# Reading a nanobody interface with a BrnT family toxin

The starting design is a 112-residue nanobody, and its target is a bacterial BrnT family toxin. All structures and binding effects here are model predictions, not experimental findings.

Target sequence: MRFEWDEAKNQRNLAKHKVRFETAVLVFDDAYSLTQRDETTDEEERWITLGSIAPSAVLFVVHTCFEHAGEEVLRIISARAATRPERRAYEEAKQGAKKRHRRHRRHERRGH

Starting nanobody: EVQLVESGGGLVQAGGSLRLSCVASGISSGLYLMAWYRQPPGNERDWVATIDAFSTYYADSVKGRFTVSRDNAKNTLYLQMNSLEPEDTATYYCWDVLKDIWGQGTLVTVSS

Computed backbone of the complex, before any changes:
Amino acid sequence: MRFEWDEAKNQRNLAKHKVRFETAVLVFDDAYSLTQRDETTDEEERWITLGSIAPSAVLFVVHTCFEHAGEEVLRIISARAATRPERRAYEEAKQGAKKRHRRHRRHERRGH
Amino acid sequence: EVQLVESGGGLVQAGGSLRLSCVASGISSGLYLMAWYRQPPGNERDWVATIDAFSTYYADSVKGRFTVSRDNAKNTLYLQMNSLEPEDTATYYCWDVLKDIWGQGTLVTVSS
């Protein structure tokens, strides 16, 4: 998997959202990331990945995906911090992906 | 502009099945990052299931019994609920995470 971007967009994104694309690509190492197709444009297929880069940092990353020479290439378009609702959705789904026994021990008093 | 409308709730005996629907109306960018929540009587709203572009995620209490799916041609999110238990009695809500829009809910009552 390789990453690419427009450097001018990277600088604008840093100024606007305080996130560098070099940092944003770390979400793709997150096994608990959530991915959604961005249907707001029909001209190219865009994706949204909601993923963690640190224990308290979840990012919202807009990208494309294509194959070149047998390798997947992701082009980063924009990145920002997840909103509180987006972060909640990420954390809830991550809890559902964990082993049941460990989760039930944390919440046993709820009778699950 | 966008509204989510849940339906399919009702009274069912323990061990029974129901399928809930959540129909998106208005301008839609697709139903990709969506979630089901439920609020038992007198309790807080609990996470049930999440669906993204590739995967589904479930709370431990419903895993193996509930299945979330979507039909984007109909702008509809589904929750198939099997092997229903009295503890599943709640108002069920769908949530469009990125738009931060909730439906009005549909009541499910499971009697023993």
């Amino acid at each position: 998997m390789r990453f690419e971007w427009d450097e001018a967009k990277n600088q604008r994104n840093l100024a606007k959202h305080k996130v560098r694309f070099e940092t944003a690509v770390l979400v793709f190492d997150d096994a608990y990331s959530l991915t959604q197709r961005d249907e707001t444009t029909d001209e190219e297929e865009r994706w949204i990945t909601l993923g963690s880069i640190a224990p308290s940092a979840v990012l919202f990353v807009v990208h494309t995906c294509f194959e070149h020479a047998g390798e997947e290439v992701l082009r980063i378009i924009s990145a920002r911090a997840a909103t509180r609702p987006e972060r909640r959705a990420y954390e809830e789904a991550k809890q559902g992906a964990k082993k049941r026994h460990r989760r039930h021990r944390r919440h046993e008093r709820r009778g699950h | 502009e966008v509204q989510l409308v849940e339906s399919g709730g009702g009274l069912v005996q323990a061990g029974g099945s129901l399928r809930l629907s959540c129909v998106a109306s208005g301008i839609s960018s697709g139903l990709y990052l969506m979630a089901w929540y439920r609020q038992p009587p007198g309790n807080e709203r609990d996470w049930v299931a999440t669906i993204d572009a590739f995967s589904t995620y479930y709370a431990d209490s419903v895993k193996g019994r509930f299945t979330v799916s979507r039909d984007n041609a109909k702008n509809t999110l589904y929750l198939q609920m099997n092997s229903l238990e009295p503890e599943d009695t709640a108002t069920y809500y769908c949530w469009d995470v990125l738009k931060d829009i909730w439906g009005q809910g549909t009541l499910v009552t499971v009697s023993s």

Residues are numbered sequentially along each chain, not by an antibody scheme. The nanobody's CDR1 and CDR2 loops lie along the target's strand from Leu34 to Arg37, with CDR1 reaching Glu39 beyond it. CDR3 and part of the framework rest against a helical stretch that includes target Pro85, Ala89 and Ala93.

Each mutant is made from and compared with the parent sequence, the best design up to that point.

## Mutant 1

Binder Leu33 (CDR1) touches target Leu34 and Gln36. In CDR2, Asp52 hydrogen-bonds to the backbone of target Thr35, and Tyr57 lies against target Leu34, Ala93 and Ala97. Does changing Leu33 to Thr, Asp52 to Leu and Tyr57 to Gln weaken the interaction?

Prediction: Yes, greatly, and no reliable pose emerges. Lost nonpolar surface and a lost hydrogen bond may both matter, but the effects cannot be separated.

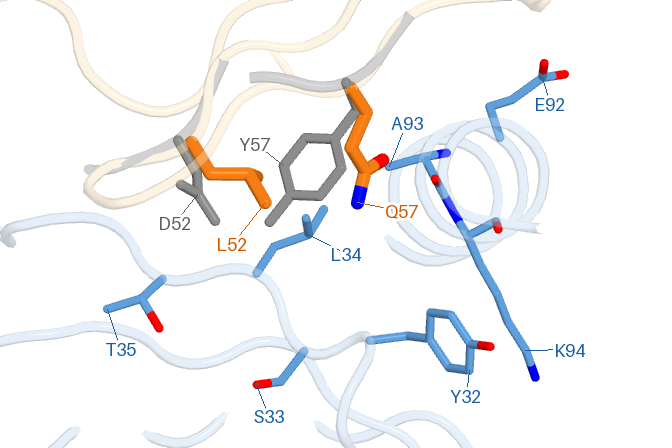
Tyr57 to Gln and Asp52 to Leu, overlaid on the parent pose near target Leu34, Thr35 and Ala93, with old side chains gray, new ones orange and target residues blue. Here and below, any dashes link polar atoms that lie close in one sampled model; the description keeps to bonds found in a majority of the models.

## Mutant 2

Binder Leu98 (CDR3) meets target Gln36, Phe60 and Glu86. Does Leu98 to Arg do anything to binding at all?

Prediction: Yes, it weakens it, leaving the placement uncertain. Arginine could in principle pair with Glu86, but the surface around Phe60 probably suits an uncharged side chain.

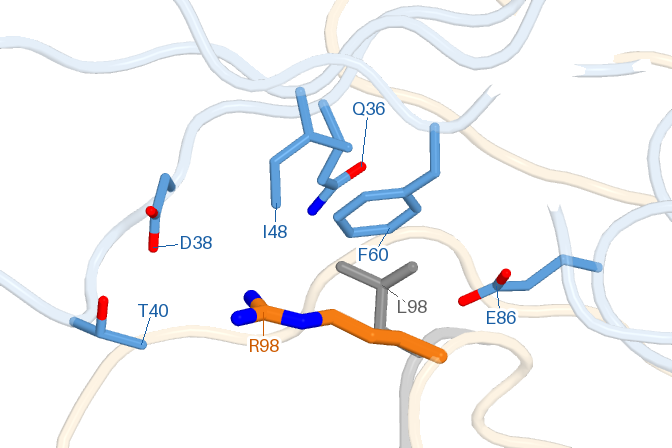
Leu98 to Arg, with target Gln36, Ile48, Phe60 and Glu86.

## Mutant 3

Binder Asp100 (CDR3) sits against target Pro85. How would binding shift with Asp100 to Tyr?

Prediction: It would likely weaken sharply, and the model settles on no pose. The ring may be too bulky here, though the modest original contact hardly explains such a loss.

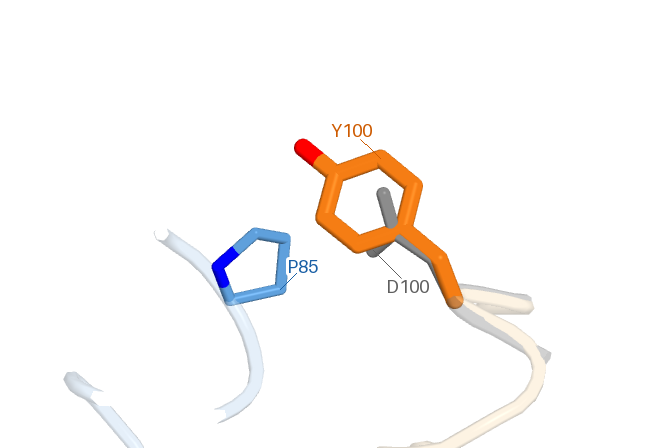
Asp100 to Tyr, overlaid on the parent pose beside target Pro85.

## Mutant 4

Binder Leu33 contacts target Leu34 and forms a backbone hydrogen bond with Gln36. Does Leu33 to Arg weaken or strengthen the association?

Prediction: It weakens it greatly, with no dependable docking. A long, charged side chain is probably a poor substitute for leucine against this partly nonpolar strand.

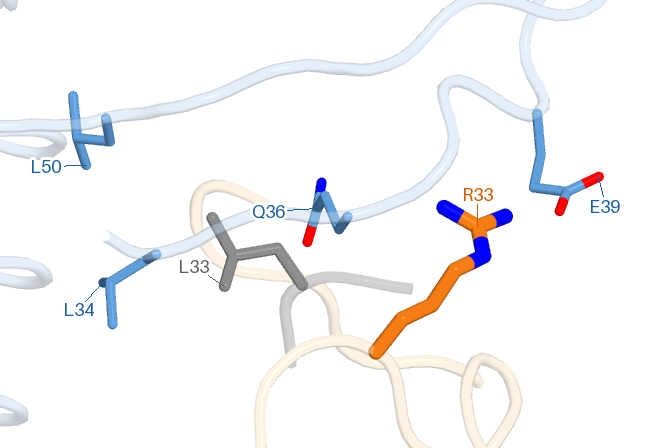
Leu33 to Arg, with target Leu34, Gln36, Glu39 and Leu50.

## Mutant 5

Binder Ala53 (CDR2) touches target Gln36 and makes a backbone-to-backbone hydrogen bond with Thr35. Does Ala53 to Val weaken the interaction?

Prediction: Yes, severely, and the complex is left ill-defined. Backbone pairing requires a close approach, which valine's branched side chain may obstruct.

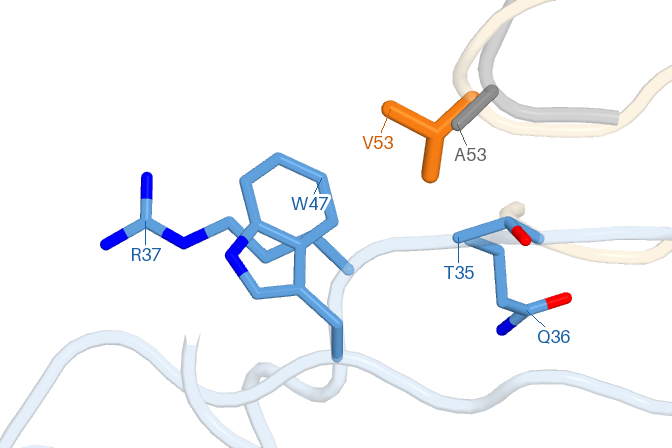
Ala53 to Val, with target Thr35, Gln36, Arg37 and Trp47.

## Mutant 6

Binder Asp52 lies beside target Leu34 and hydrogen-bonds to the Thr35 backbone. Does Asp52 to Ser affect binding at all?

Prediction: Yes, it weakens it greatly, and no trustworthy pose remains. Serine can form hydrogen bonds too, so aspartate's particular reach, shape or charge probably matters.

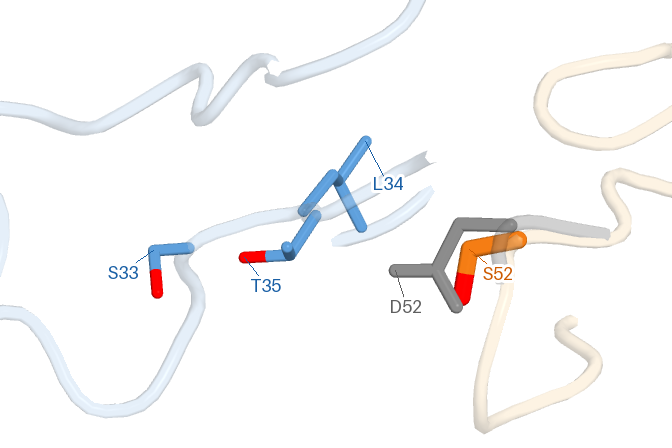
Asp52 to Ser, with target Ser33, Leu34 and Thr35.

## Mutant 7

Binder Val97 (CDR3) rests on target Ala89 in the helix. How would binding shift with Val97 to Ala?

Prediction: It would likely fall steeply, with the binder's position unresolved. Facing a residue as small as Ala89, another alanine may leave a gap.

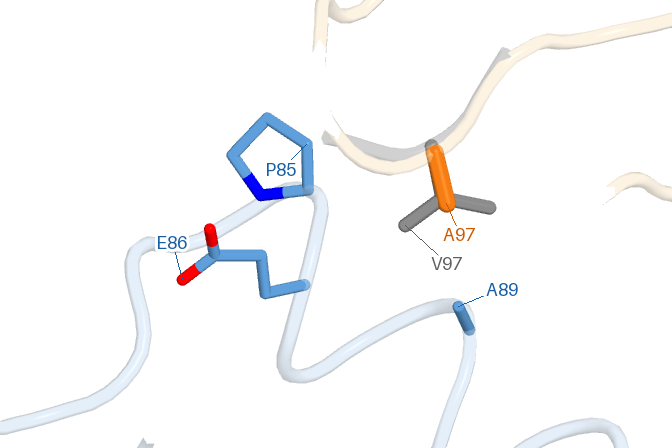
Val97 to Ala, with target Pro85, Glu86 and Ala89.

## Mutant 8

Binder Tyr57 spans target Leu34 on the strand and Ala93 and Ala97 on the helix. Does Tyr57 to Pro weaken or strengthen the association?

Prediction: It weakens it drastically, and no convincing complex forms. Proline removes the bridging ring and constrains the backbone, either of which could be responsible.

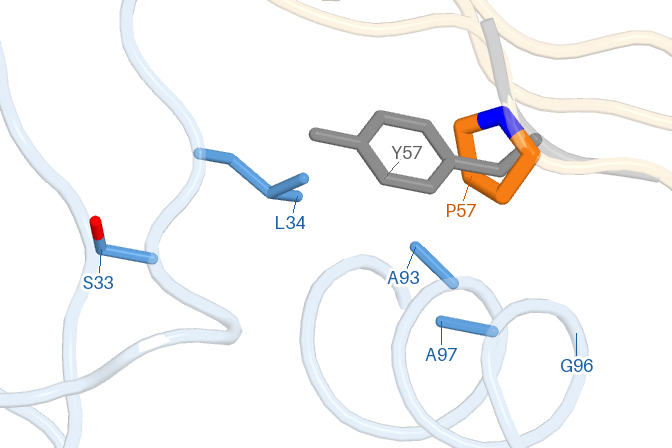
Tyr57 to Pro, overlaid on the parent pose near target Leu34, Ala93 and Ala97.

## Mutant 9

Binder Ser29 (CDR1) touches Glu39 in a target loop. Does Ser29 to Glu weaken the interaction?

Prediction: No, it is essentially unaffected, and the parent sequence stays. The new glutamate still touches Glu39, bringing like charges close together. Water may soften their repulsion at this edge of the interface.

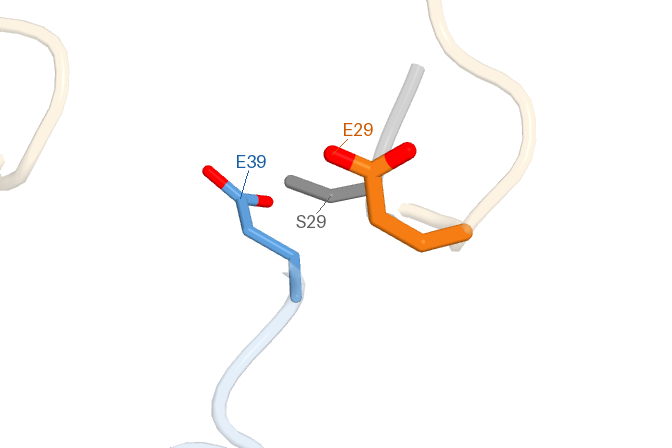
Ser29 to Glu beside target Glu39, with the parent binder overlaid on the new pose.

## Mutant 10

Binder Val97 presents a nonpolar side chain to target Ala89. Does Val97 to Asp do anything to binding?

Prediction: Yes, it weakens it greatly, and the docking becomes unreliable. Aspartate probably gives up water with nothing in return from Ala89, and nearby target Glu86 may repel it.

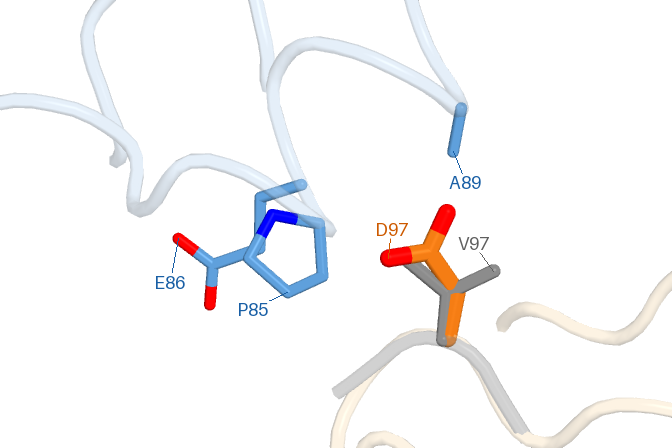
Val97 to Asp, overlaid on the parent pose near target Pro85, Glu86 and Ala89.

## Mutant 11

Binder Phe54 (CDR2) lies against target Thr35 and Trp47. How would binding shift with Phe54 to Lys?

Prediction: It would probably strengthen, and this mutant becomes the parent sequence. Lys54 keeps the Thr35 contact but loses Trp47, so the contacts do not explain the gain. Lysine's positive charge may suit a target surface with several acidic residues nearby.

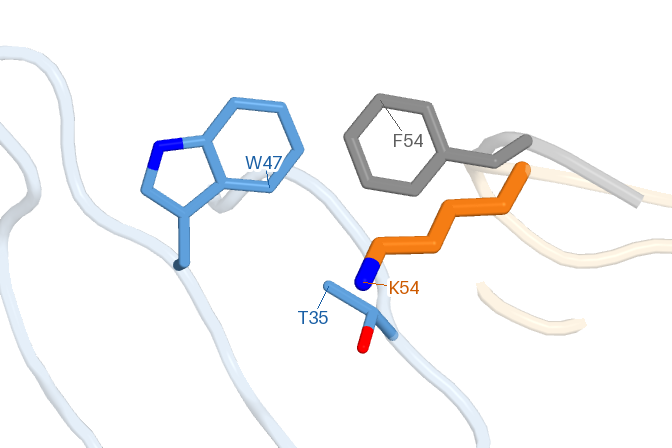
Phe54 to Lys, with target Thr35 and Trp47.

## Mutant 12

In the new parent, binder Leu33, Asp52 and Tyr57 all touch target Leu34, and Asp52 still bonds to the Thr35 backbone. Does changing Leu33 to Ile, Asp52 to Asn and Tyr57 to His weaken or strengthen the association?

Prediction: It weakens it greatly, leaving no credible pose. Each replacement looks conservative, which suggests an exacting fit around Leu34, but none can be singled out.

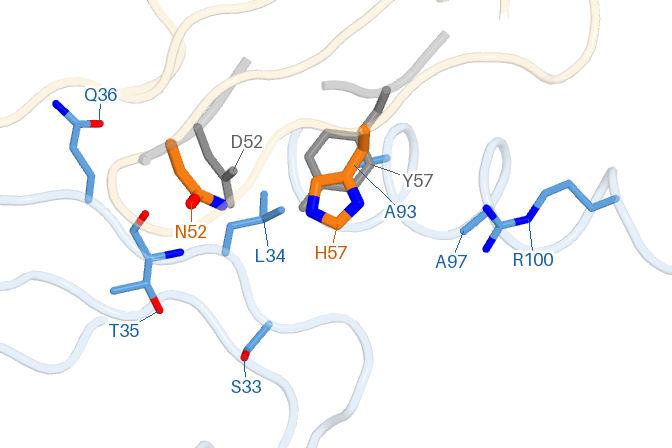
Asp52 to Asn and Tyr57 to His, with target Leu34, Thr35, Ala93 and Ala97.

## Mutant 13

Binder Leu33 retains its contact with target Leu34 and its backbone bond with Gln36. Does Leu33 to Ser weaken the interaction?

Prediction: Yes, severely, and the binder cannot be placed with assurance. Small serine and long arginine both fare badly, suggesting a need for leucine's nonpolar bulk and shape.

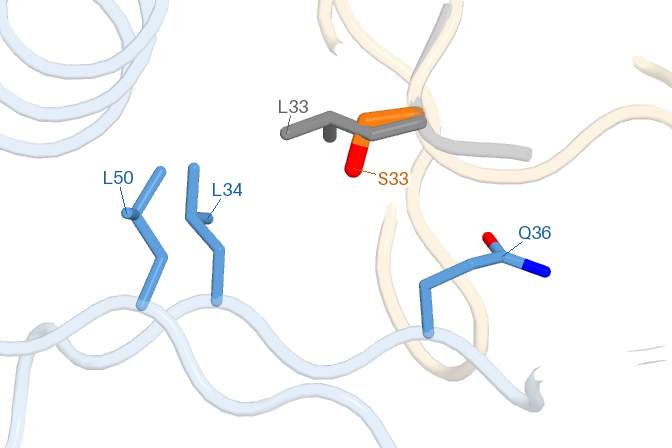
Leu33 to Ser, overlaid on the parent pose near target Leu34, Gln36 and Leu50.

## Mutant 14

Binder Val97 now touches target Glu86 as well as Ala89. Does Val97 to Ile change binding at all?

Prediction: Yes, it weakens it, so valine stays. Ile97 keeps Ala89 but loses Glu86, while binder Leu98 gains a contact with target Ile48. The extra carbon may shift how CDR3 sits in this parent.

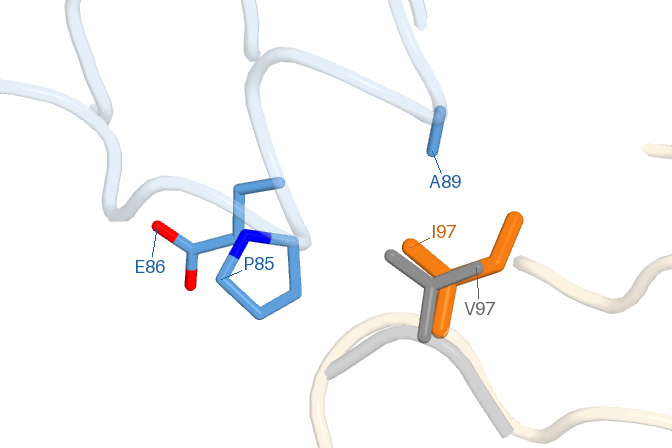
Val97 to Ile, with target Pro85, Glu86 and Ala89.

## Mutant 15

In CDR1, binder Ser28 has no consistent target contact, while Tyr32 lies along target Gln36 to Glu39 and hydrogen-bonds to Asp38. Binder Tyr58 (CDR2) grazes target Gly96. How would binding shift with Ser28 to Asp, Tyr32 to Arg and Tyr58 to Asn?

Prediction: It would probably strengthen, and all three replacements enter the parent sequence. Arg32 forms a salt bridge with target Asp38 and touches Thr40. Asp28 only brushes target Thr40, and Asn58 still grazes Gly96. Elsewhere, binder Arg70 and the Ala53 backbone gain hydrogen bonds to target Gln36, and Leu98 reaches target Ile48. Pairing arginine with an acidic loop is a plausible cause, but no mutant isolates it.

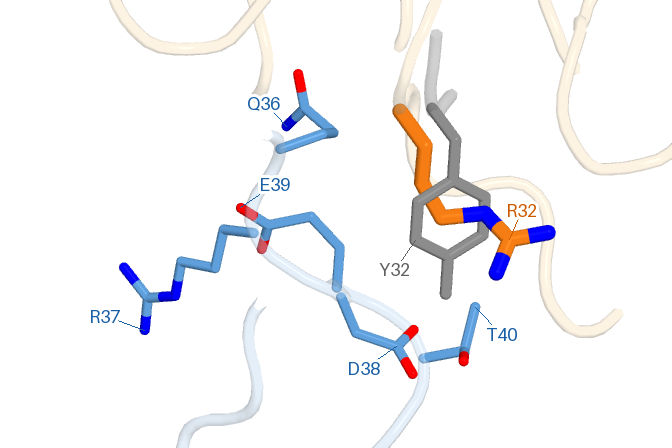
Tyr32 to Arg, with target Gln36, Arg37, Asp38, Glu39 and Thr40.

## Mutant 16

Binder Val97 still meets target Glu86 and Ala89. Does Val97 to Tyr weaken or strengthen the association?

Prediction: It weakens it greatly, and no well-defined pose results. The space against the helix is probably too tight for an aromatic ring.

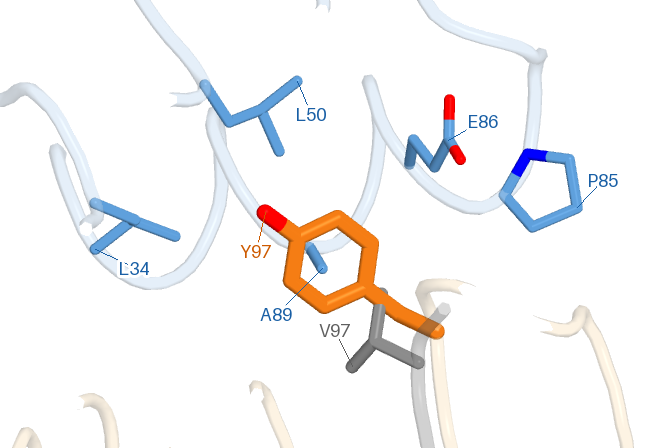
Val97 to Tyr, with target Leu34, Leu50, Pro85, Glu86 and Ala89.

## Mutant 17

The parent sequence now carries Asp28, Arg32, Lys54 and Asn58, with Val97 against target Glu86 and Ala89. Does Val97 to Ile weaken the interaction here?

Prediction: No, the interaction tightens, and the replacement is kept. This time Ile97 holds both Glu86 and Ala89. The replacements from mutant 15 may have adjusted the pose enough to accommodate the extra carbon, so the same change can have opposite predicted effects in different parents.

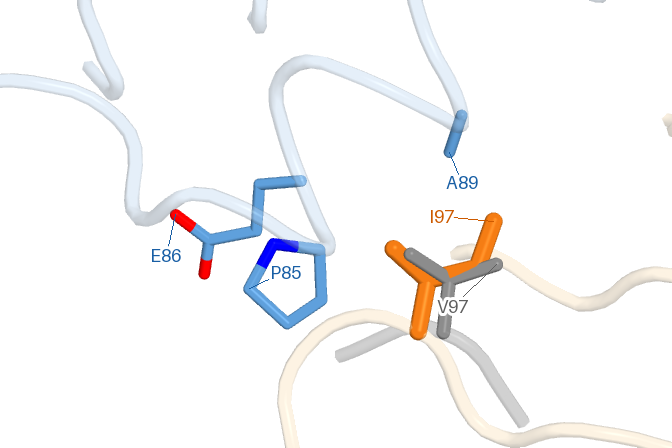
Val97 to Ile in the updated parent, with target Pro85, Glu86 and Ala89.

## The final design

Mutant 17 is the best design overall, with a confidently modelled interface and far better predicted binding than the start. It carries Ser28 to Asp, Tyr32 to Arg, Phe54 to Lys, Tyr58 to Asn and Val97 to Ile.

Final nanobody: EVQLVESGGGLVQAGGSLRLSCVASGIDSGLRLMAWYRQPPGNERDWVATIDAKSTYNADSVKGRFTVSRDNAKNTLYLQMNSLEPEDTATYYCWDILKDIWGQGTLVTVSS

In this model, binder Lys54 hydrogen-bonds to target Ser33. Binder Arg32 lies against target Asp38, Thr40 and Ile48, although the earlier salt bridge is no longer evident.

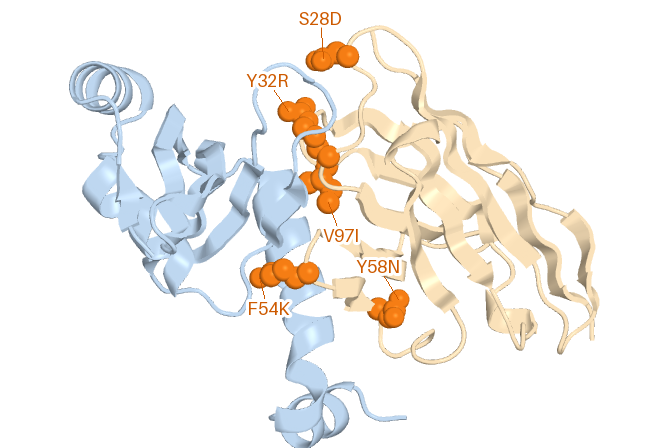
The final complex, with the target pale blue, the binder pale orange and side chains that differ from the start as orange spheres.

## What this target wants from a binder

Along the target's strand, the predictions favor leucine at binder position 33 for nonpolar contact, aspartate at 52 to bond with the Thr35 backbone, and a small alanine at 53 for close backbone pairing. Tyrosine at 57 links the strand to the helix, though only proline is tried there alone.

Against the helix, they favor a medium-sized, branched, nonpolar residue at 97, with the choice of valine or isoleucine depending on the rest of the binder. Leucine at 98 and aspartate at 100 each outperform the one alternative tried. Binder Trp47 and Trp95 also contact the helix but are never varied.

The periphery appears more permissive. Lysine is favored at 54, glutamate is tolerated at 29, and arginine at 32 is favored in combination with Asp28 and Asn58.

The predictions argue against arginine at 33 or 98, aspartate at 97, shrinking 33, 52 or 97, branching at 53, proline at 57, and tyrosine at 97 or 100.